The site on the gammaproteobacterial UPF0235 protein VR73_04485 posed a problem of mixed chemistry. Arginines, serines and a few hydrophobic side chains lay close together across strands and loops, so a binder had to cover nonpolar surface while compensating polar groups for the water they gave up.

Target sequence: MYRASDTQTVSFVATDRGNLLLHCHIQPKASRDAIVGIHDGRLKVQVASPPLDGKANEQLIRFLAKTLGVAKSRVTLVRGHSSRFKTLLIDGLDRLPDDFPCQP

Starting minibinder, 77 residues: SLPMRAVKNFLKYQPDNYKVMKKKGLSKKQAKEVLKKAKKYFKEHPEEVEKYGEGAEDEIQEIIENKIDELVKEALQ

Predicted structure:
């Protein structure tokens, strides 16, 4: 349901019933949190955290919420909990903000 | 094994799984049942993940999540 089964993602963003989905490729152990571009149709996001675990996911959620200008509670990791390929759902957004660092 | 460890770790992070399943329309009881069935499935069919070698962690995660999605659909019928 949170993955578009027939649609190859041309961009890293999709909508689902008034919510925004971000399809991400996570690069852990970076020197800082940063959005660094698009790679293979996914938003490439560096996180400054130890090896992938629950702390890395919490840090990703905090970073994306701050970048999107939304409360952290509106951001849910819905797929890829233990994978570099993660999908995040943002409640109540139907488009990226104009000031988001990377546009589809 | 390394693949079965990945299954165990995914299923151990219940708070995130419940939040996701609640958004899909499952009750707390249904979500617990889905996770229990998933654990049972991979215990009974370890070959589904153990056929993958080193460097296949992302593929193994996809298999686990696809099975969870299947069980969620069954729970909502």
């Amino acid at each position: 349901m949170y993955r578009a089964s027939d649609t190859q993602t041309v961009s890293f963003v999709a909508t689902d019933r008034g919510n925004l989905l971000l399809h991400c490729h996570i690069q852990p152990k970076a020197s800082r949190d940063a959005i660094v571009g698009i790679h293979d149709g996914r938003l490439k996001v560096q996180v400054a955290s130890p090896p992938l675990d629950g702390k890395a996911n919490e840090q990703l959620i905090r970073f994306l919420a701050k970048t999107l200008g939304v409360a952290k509670s509106r951001v849910t990791l819905v797929r890829g909990h233990s994978s570099r390929f993660k999908t995040l759902l943002i409640d109540g957004l139907d488009r990226l903000p104009d000031d988001f660092p990377c546009q589809p | 094994s390394l693949p079965m460890r990945a299954v165990k770790n995914f299923l151990k992070y219940q708070p995130d799984n419940y939040k996701v399943m609640k958004k899909k329309g499952l009750s707390k009881k249904q979500a617990k049942e889905v996770l229990k069935k998933a654990k049972k499935y991979f215990k009974e069919h370890p070959e589904e993940v153990e056929k993958y070698g080193e460097g296949a962690e992302d593929e193994i995660q996809e298999i686990i999540e696809n099975k969870i999605d299947e069980l969620v659909k069954e729970a909502l019928q």

None of these binders was made or assayed, and every structure and outcome was computed. The starting design could not be placed reliably on the target. Each variant was built on the running best and compared with it, and all replacements were in the binder.

## Variant 1: K23→I

K23→I, in helix 2, scored above the starting design and became the running best. The binder now adopted a defined pose, with I23 against target T76. A branched hydrocarbon may have suited the threonine's methyl group, although there was no dependable lysine pose for comparison.

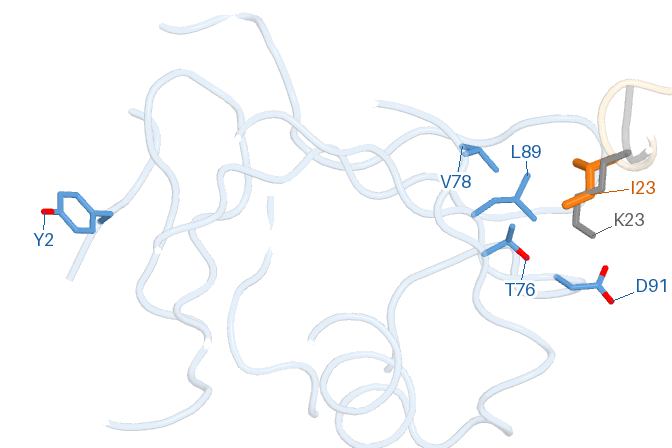
K23→I, with the old side chain in gray, the new one in orange, and target residues including T76, V78 and L89 in blue. Throughout, dashed lines are the polar contacts of just the one model drawn; only those that persist from model to model count as bonds in the text.

## Variant 2: D58→T and E65→D

Together, D58→T and E65→D in helix 5 scored above the running best and were carried forward. T58 still lay against target S83 and F85 but lacked the aspartate's hydrogen bond to S83 and salt bridge to R84. D65, one methylene shorter than glutamate, kept both the contact with target R79 and the hydrogen bond to the G80 backbone. Elsewhere, binder I23 reached target L89, and binder Q61 gained contacts with target H81 and S82. A better overall fit may have outweighed the losses, but neither replacement was isolated.

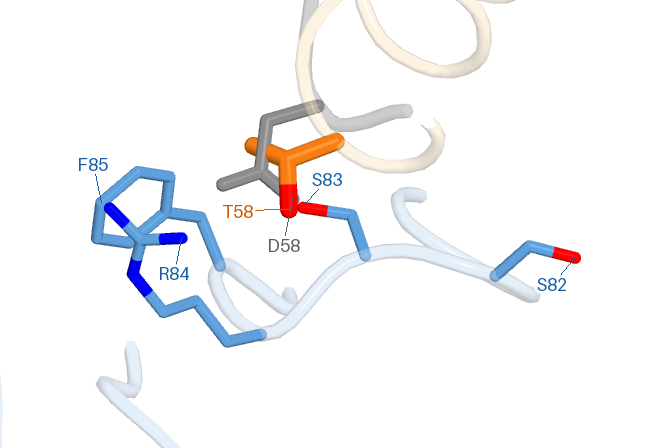
D58→T beside target S82, S83, R84 and F85.

## Variant 3: I23→Y

With I23→Y, the design scored above the running best and replaced it. Isoleucine had touched target T76 and L89; tyrosine kept L89 and added a backbone hydrogen bond with target R17. The larger ring perhaps seated this end of helix 2 more favorably while still covering the leucine.

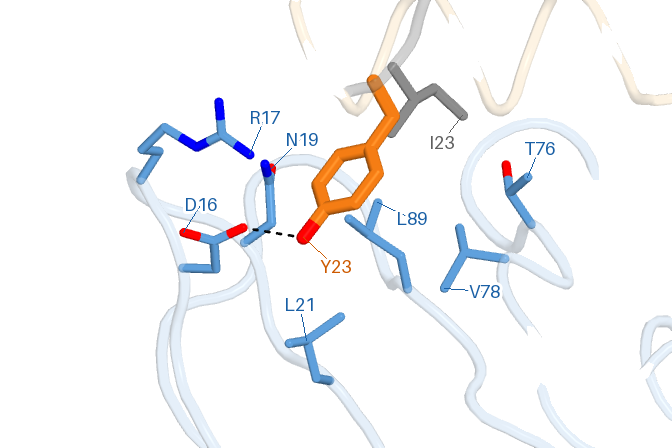
I23→Y among target residues including R17, T76, V78 and L89.

## Variant 4: Q61→D

Q61→D, in helix 5, scored far below the running best. Glutamine had lain along the target loop from G80 to S83, hydrogen-bonding to S82. Aspartate bonded more extensively to that loop's backbone but stopped packing against H81 and S83. The pose shifted, and binder K19 and T58 lost their hydrogen bonds to target T76 and R84, respectively. The shorter side chain apparently made its new bonds at the expense of the surrounding fit.

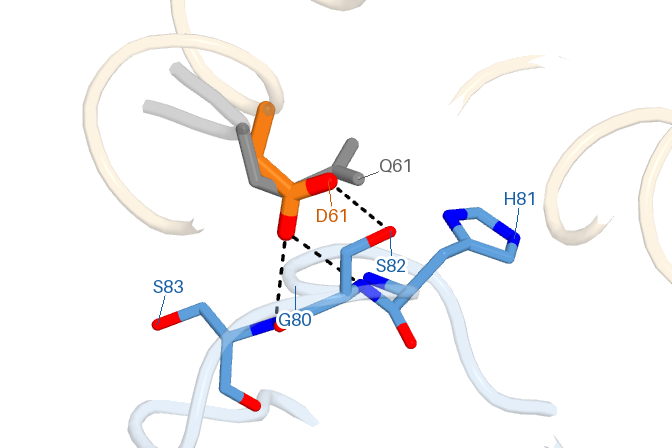
Q61→D with target G80, H81, S82 and S83.

## Variant 5: F10→M and D69→Y

The pair F10→M and D69→Y scored far below the running best and left no reliable pose. F10, in helix 1, had rested against target H81, while D69, in helix 5, had formed a salt bridge with target R79. Losing the aromatic ring, the charge pair or both could have been responsible.

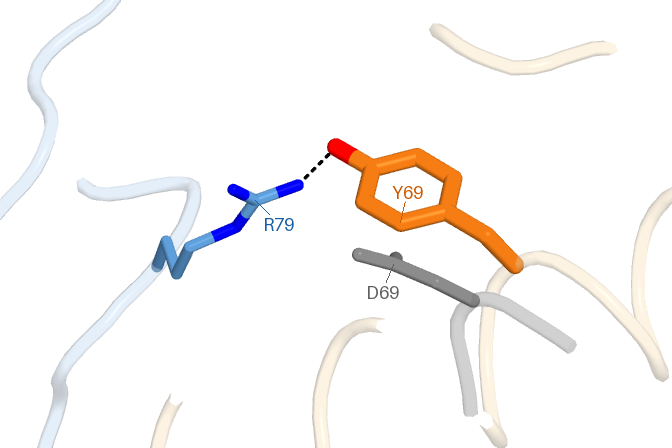
D69→Y beside target R79.

## Variant 6: K24→D and N66→G

Combining K24→D with N66→G gave a variant that scored far below the running best. K24, in helix 2, had only grazed target R17 and V78, and N66 had hydrogen-bonded to target R79; afterward, the binder's placement was uncertain. Glycine removed a hydrogen-bonding side chain and may have loosened helix 5, but its effect could not be separated from the charge reversal.

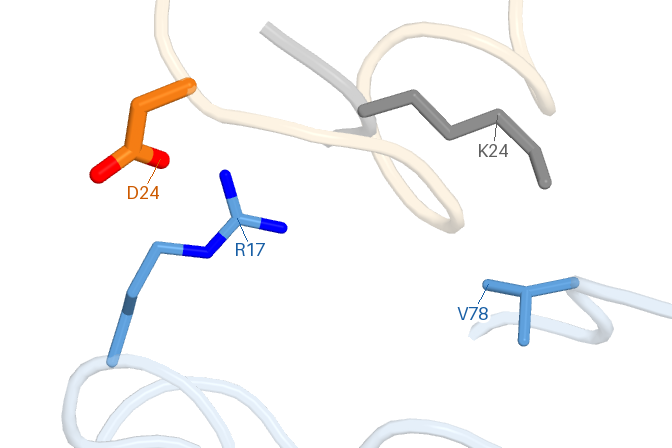
K24→D near target R17 and V78, with the variant laid onto the earlier design's pose.

## Variant 7: K19→F and D65→Y

K19→F with D65→Y scored far below the running best, and no convincing complex emerged. K19, in helix 2, had hydrogen-bonded to target T76 and the S73 backbone. D65 had fitted against target R79 and bonded to the G80 backbone. Both replacements put bulky rings where charged side chains had made polar contacts, and either might have disrupted the fit.

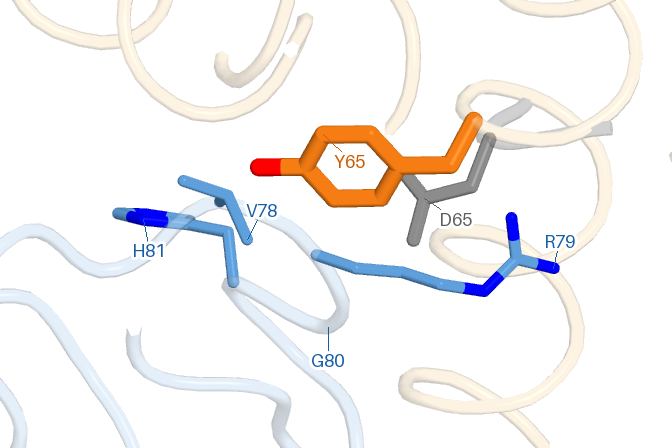
D65→Y near target V78, R79, G80 and H81, with the variant superimposed on the earlier design's pose.

## Variant 8: Y23→K and T58→D

Y23→K and T58→D scored about level with the running best, which therefore kept Y23 and T58. K23 lacked the backbone bond to target R17 but touched T76 and L89 and paired with D91. D58 recovered its salt bridge to target R84 and hydrogen bond to S83, while binder Q61 lost a hydrogen bond to target S82. The tie could have reflected either neutral replacements or opposing effects.

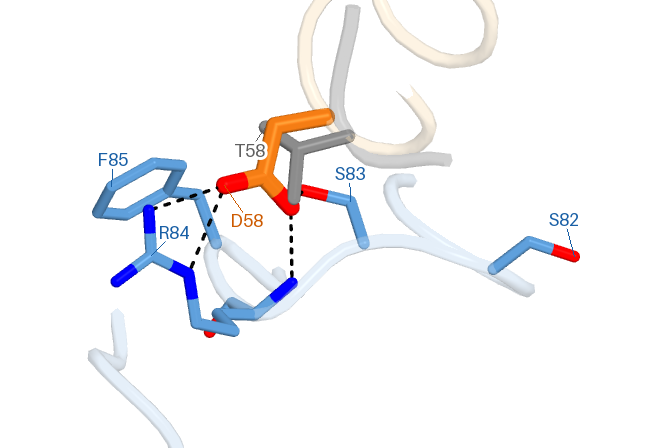
T58→D beside target S82, S83, R84 and F85.

## Variant 9: E62→L

On its own, E62→L in helix 5 scored far below the running best. Glutamate had formed a salt bridge with target R79, and with leucine the binder had no dependable pose. Leucine generally suits helices, so the missing negative charge beside the arginine was the likelier cause.

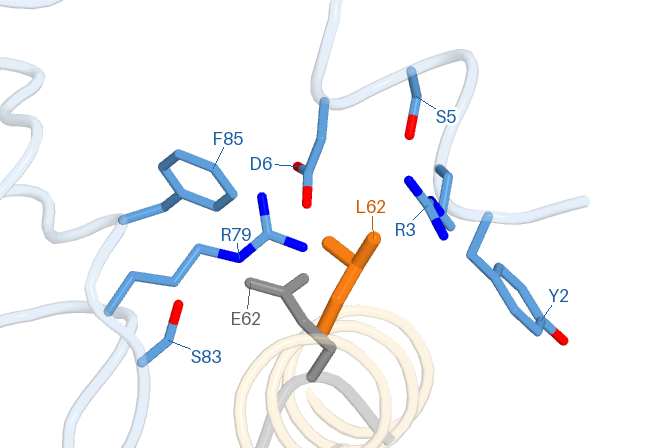
E62→L among target residues including R3, R79 and F85.

## Variant 10: Q61→I

The Q61→I variant scored far below the running best and could not be positioned with confidence. Glutamine had both packed along target G80 to S83 and hydrogen-bonded to S82. Isoleucine offered branched bulk with no polar tip, probably a poor match for a loop presenting backbone groups and hydroxyls.

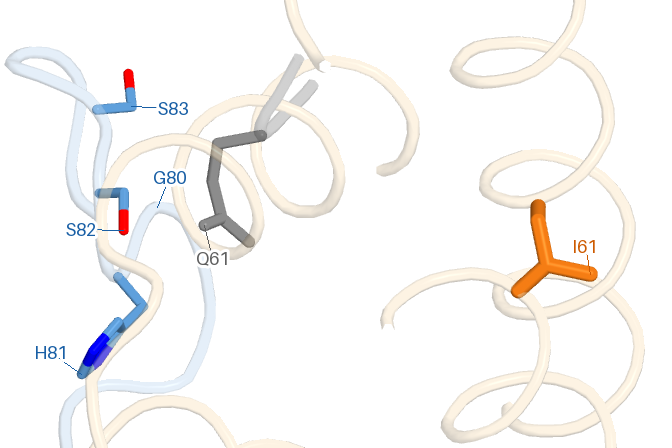
Q61→I near target G80 through S83, with the variant laid onto the earlier design's pose.

## Variant 11: K24→E

Reversing a charge with K24→E scored far below the running best and left the pose unresolved. Lysine's marginal contacts with target R17 and V78 did not explain so large an effect. The result did suggest that the acid at position 24 could have contributed to the loss in variant 6.

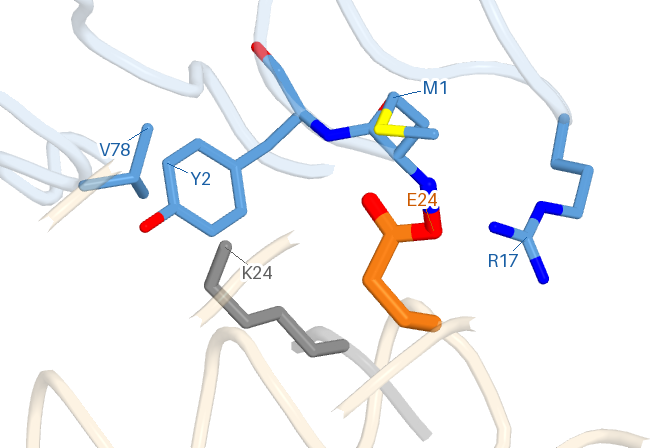
K24→E with target M1, Y2, R17 and V78.

## Variant 12: T58→D

T58→D alone scored above the running best and was adopted. Like threonine, aspartate touched target S83 and F85 and bonded to the R84 backbone. It added a hydrogen bond to S83, along with packing and a salt bridge to R84, plausibly because a carboxylate could serve both hydroxyl and arginine. In hindsight, Y23→K had probably cancelled this benefit in variant 8, and E65→D may have driven the gain in variant 2.

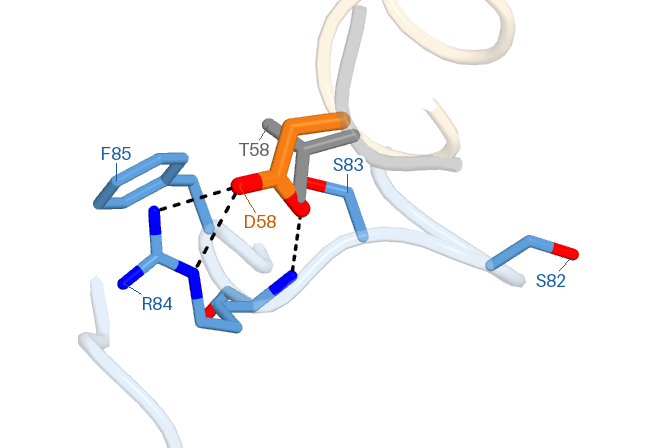
T58→D with target S82 through F85.

## Variant 13: Y23→I and Q61→D

Y23→I combined with Q61→D scored below the running best. I23 retained target T76 and L89 but lost tyrosine's contact with D91 and its backbone bond to R17. D61 exchanged packing against target H81 for a hydrogen bond to its backbone. This variant alone could not assign the cost to either position.

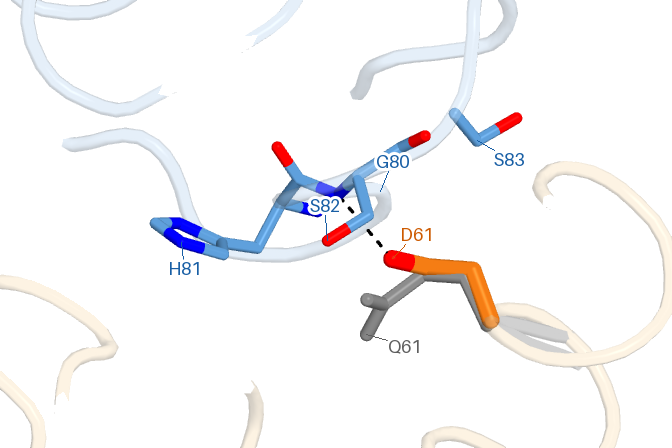
Q61→D beside target G80, H81, S82 and S83.

## Variant 14: Q61→D

With Y23 retained, Q61→D scored below the running best. Aspartate bonded to the backbone of target G80, H81 and S82 but again lost the packing against H81. Binder Y23 gained a hydrogen bond to target D16 and parted from T76 and D91. Every D61 variant had given up the H81 packing, suggesting that glutamine's reach mattered more than extra hydrogen bonds.

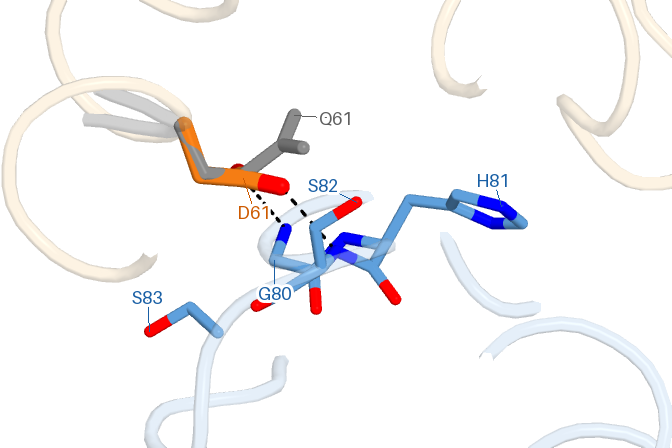
Q61→D alongside target G80 through S83.

## Variant 15: E62→Q and D69→H

E62→Q and D69→H together scored far below the running best, with no trustworthy pose. Both acids had formed salt bridges with target R79. Their replacements could still hydrogen-bond, so the result pointed to a need for negative charge at one or both positions.

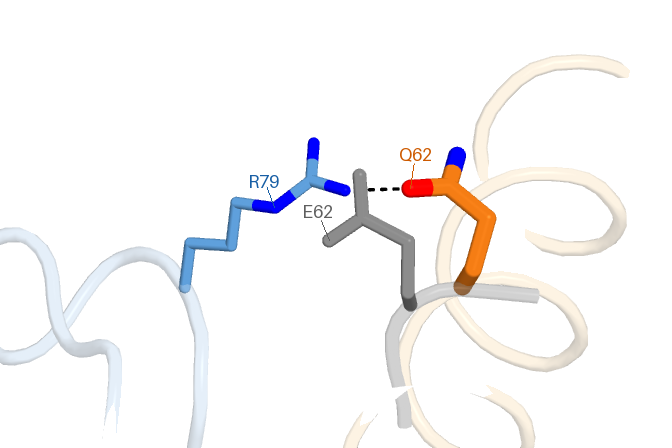
E62→Q beside target R79.

## Variant 16: Y23→I and N66→D

Y23→I with N66→D scored above the running best, and both were carried forward. I23 lost target D91 but kept T76, L89 and, this time, the backbone bond to R17. Where N66 had hydrogen-bonded to target R79, D66 formed salt bridges with both R79 and R3.

The target's N-terminus also joined the interface elsewhere: binder K24 met target Y2, binder E62 paired with target R3, and binder D69 touched target M1. Binder K19 lost its hydrogen bonds to target S73 and T76. An added acid between arginines was a plausible source of the gain, though N66→D was never tried alone.

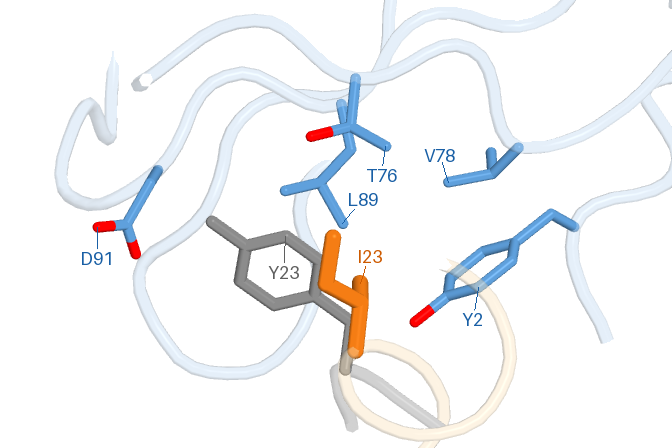
Y23→I among target Y2, T76, V78, L89 and D91.

## Variant 17: K24→F

K24→F scored far below the running best. Phenylalanine lay against target M1 and Y2 as lysine had, and binder I23 even gained a contact with target V78, so the contacts offered no explanation. All replacements tried at position 24 had removed a positive charge, which may have mattered to the binder's own structure.

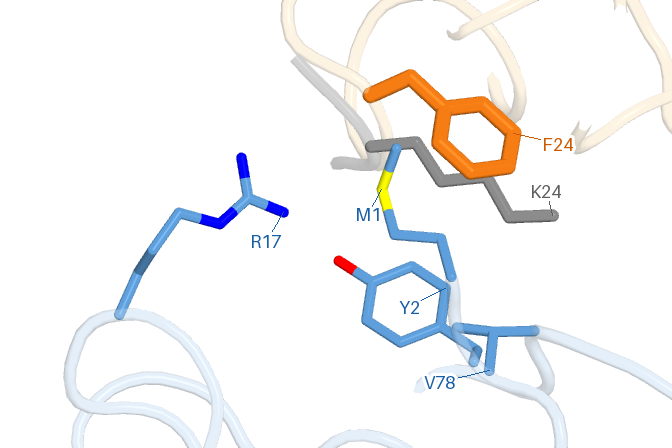
K24→F with target M1, Y2, R17 and V78.

## Variant 18: G25→K

In the loop after helix 2, G25→K scored far below the running best. Glycine had made no consistent target contact, and lysine merely brushed target R17. However, binder K24 lost target Y2, while binder E62 lost its salt bridge, and D66 its packing, with target R3. Glycine may have allowed a backbone turn that kept these contacts aligned.

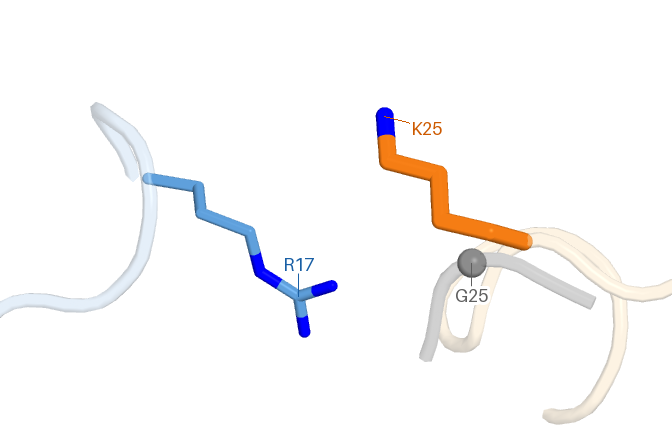
G25→K near target R17.

## Variant 19: Q14→D

The loop replacement Q14→D scored about the same as the running best and was not retained. Glutamine had only skimmed target H81, and aspartate had no regular partner. Binder D69 lost its packing against target M1 at little apparent cost. Position 14 seemed peripheral to the interface.

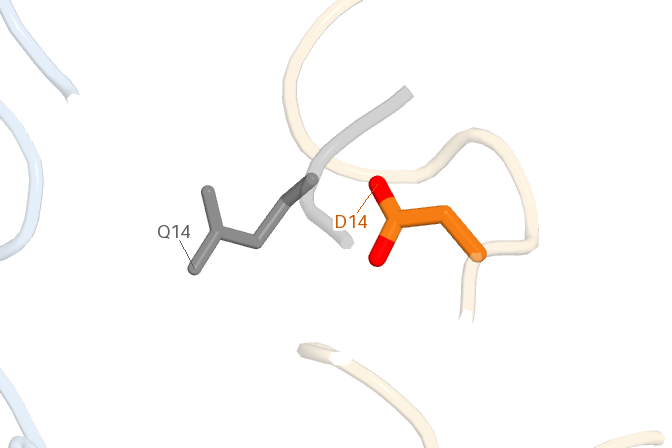
Q14→D, with the old binder laid onto the new pose and no target residue close enough to be drawn.

## What the predictions favored

The overall best was variant 16, which scored far above the start and had a confidently predicted interface. Its net replacements were K23→I, E65→D and N66→D.

Final sequence: SLPMRAVKNFLKYQPDNYKVMKIKGLSKKQAKEVLKKAKKYFKEHPEEVEKYGEGAEDEIQEIIDDKIDELVKEALQ

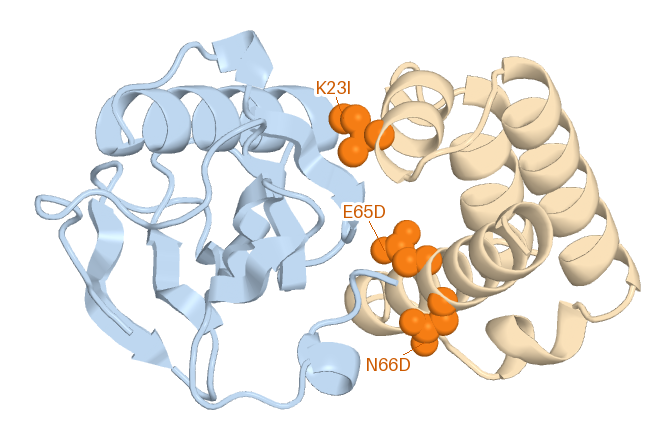
The whole final complex, with the target in pale blue, the binder in pale orange, and side chains that differ from the start as orange spheres.

The predictions favored an acidic face on binder helix 5, matched to the target's arginines. In the final model, binder D58 paired with target R84, E62 with target R3, D66 with target R3 and R79, and D69 with target R79. The short acid D65 met the target G80 backbone, while the longer, neutral Q61 lay along target G80 to S83.

Nonpolar contacts flanked this polar core: binder F10 against target H81, V20 against target V78, V72 against target M1, and I23 against target T76 and L89. Position 23 accommodated isoleucine or tyrosine, with tyrosine ahead in the only direct comparison. Lysine at 24 and glycine at 25 were favored for reasons their direct contacts did not reveal.

The predictions argued against removing the helix 5 acids, putting aspartate or isoleucine at 61, or disturbing K24 and G25. On the weaker evidence of paired replacements, they also argued against methionine at 10, glycine at 66, and aromatic rings at 19 and 65.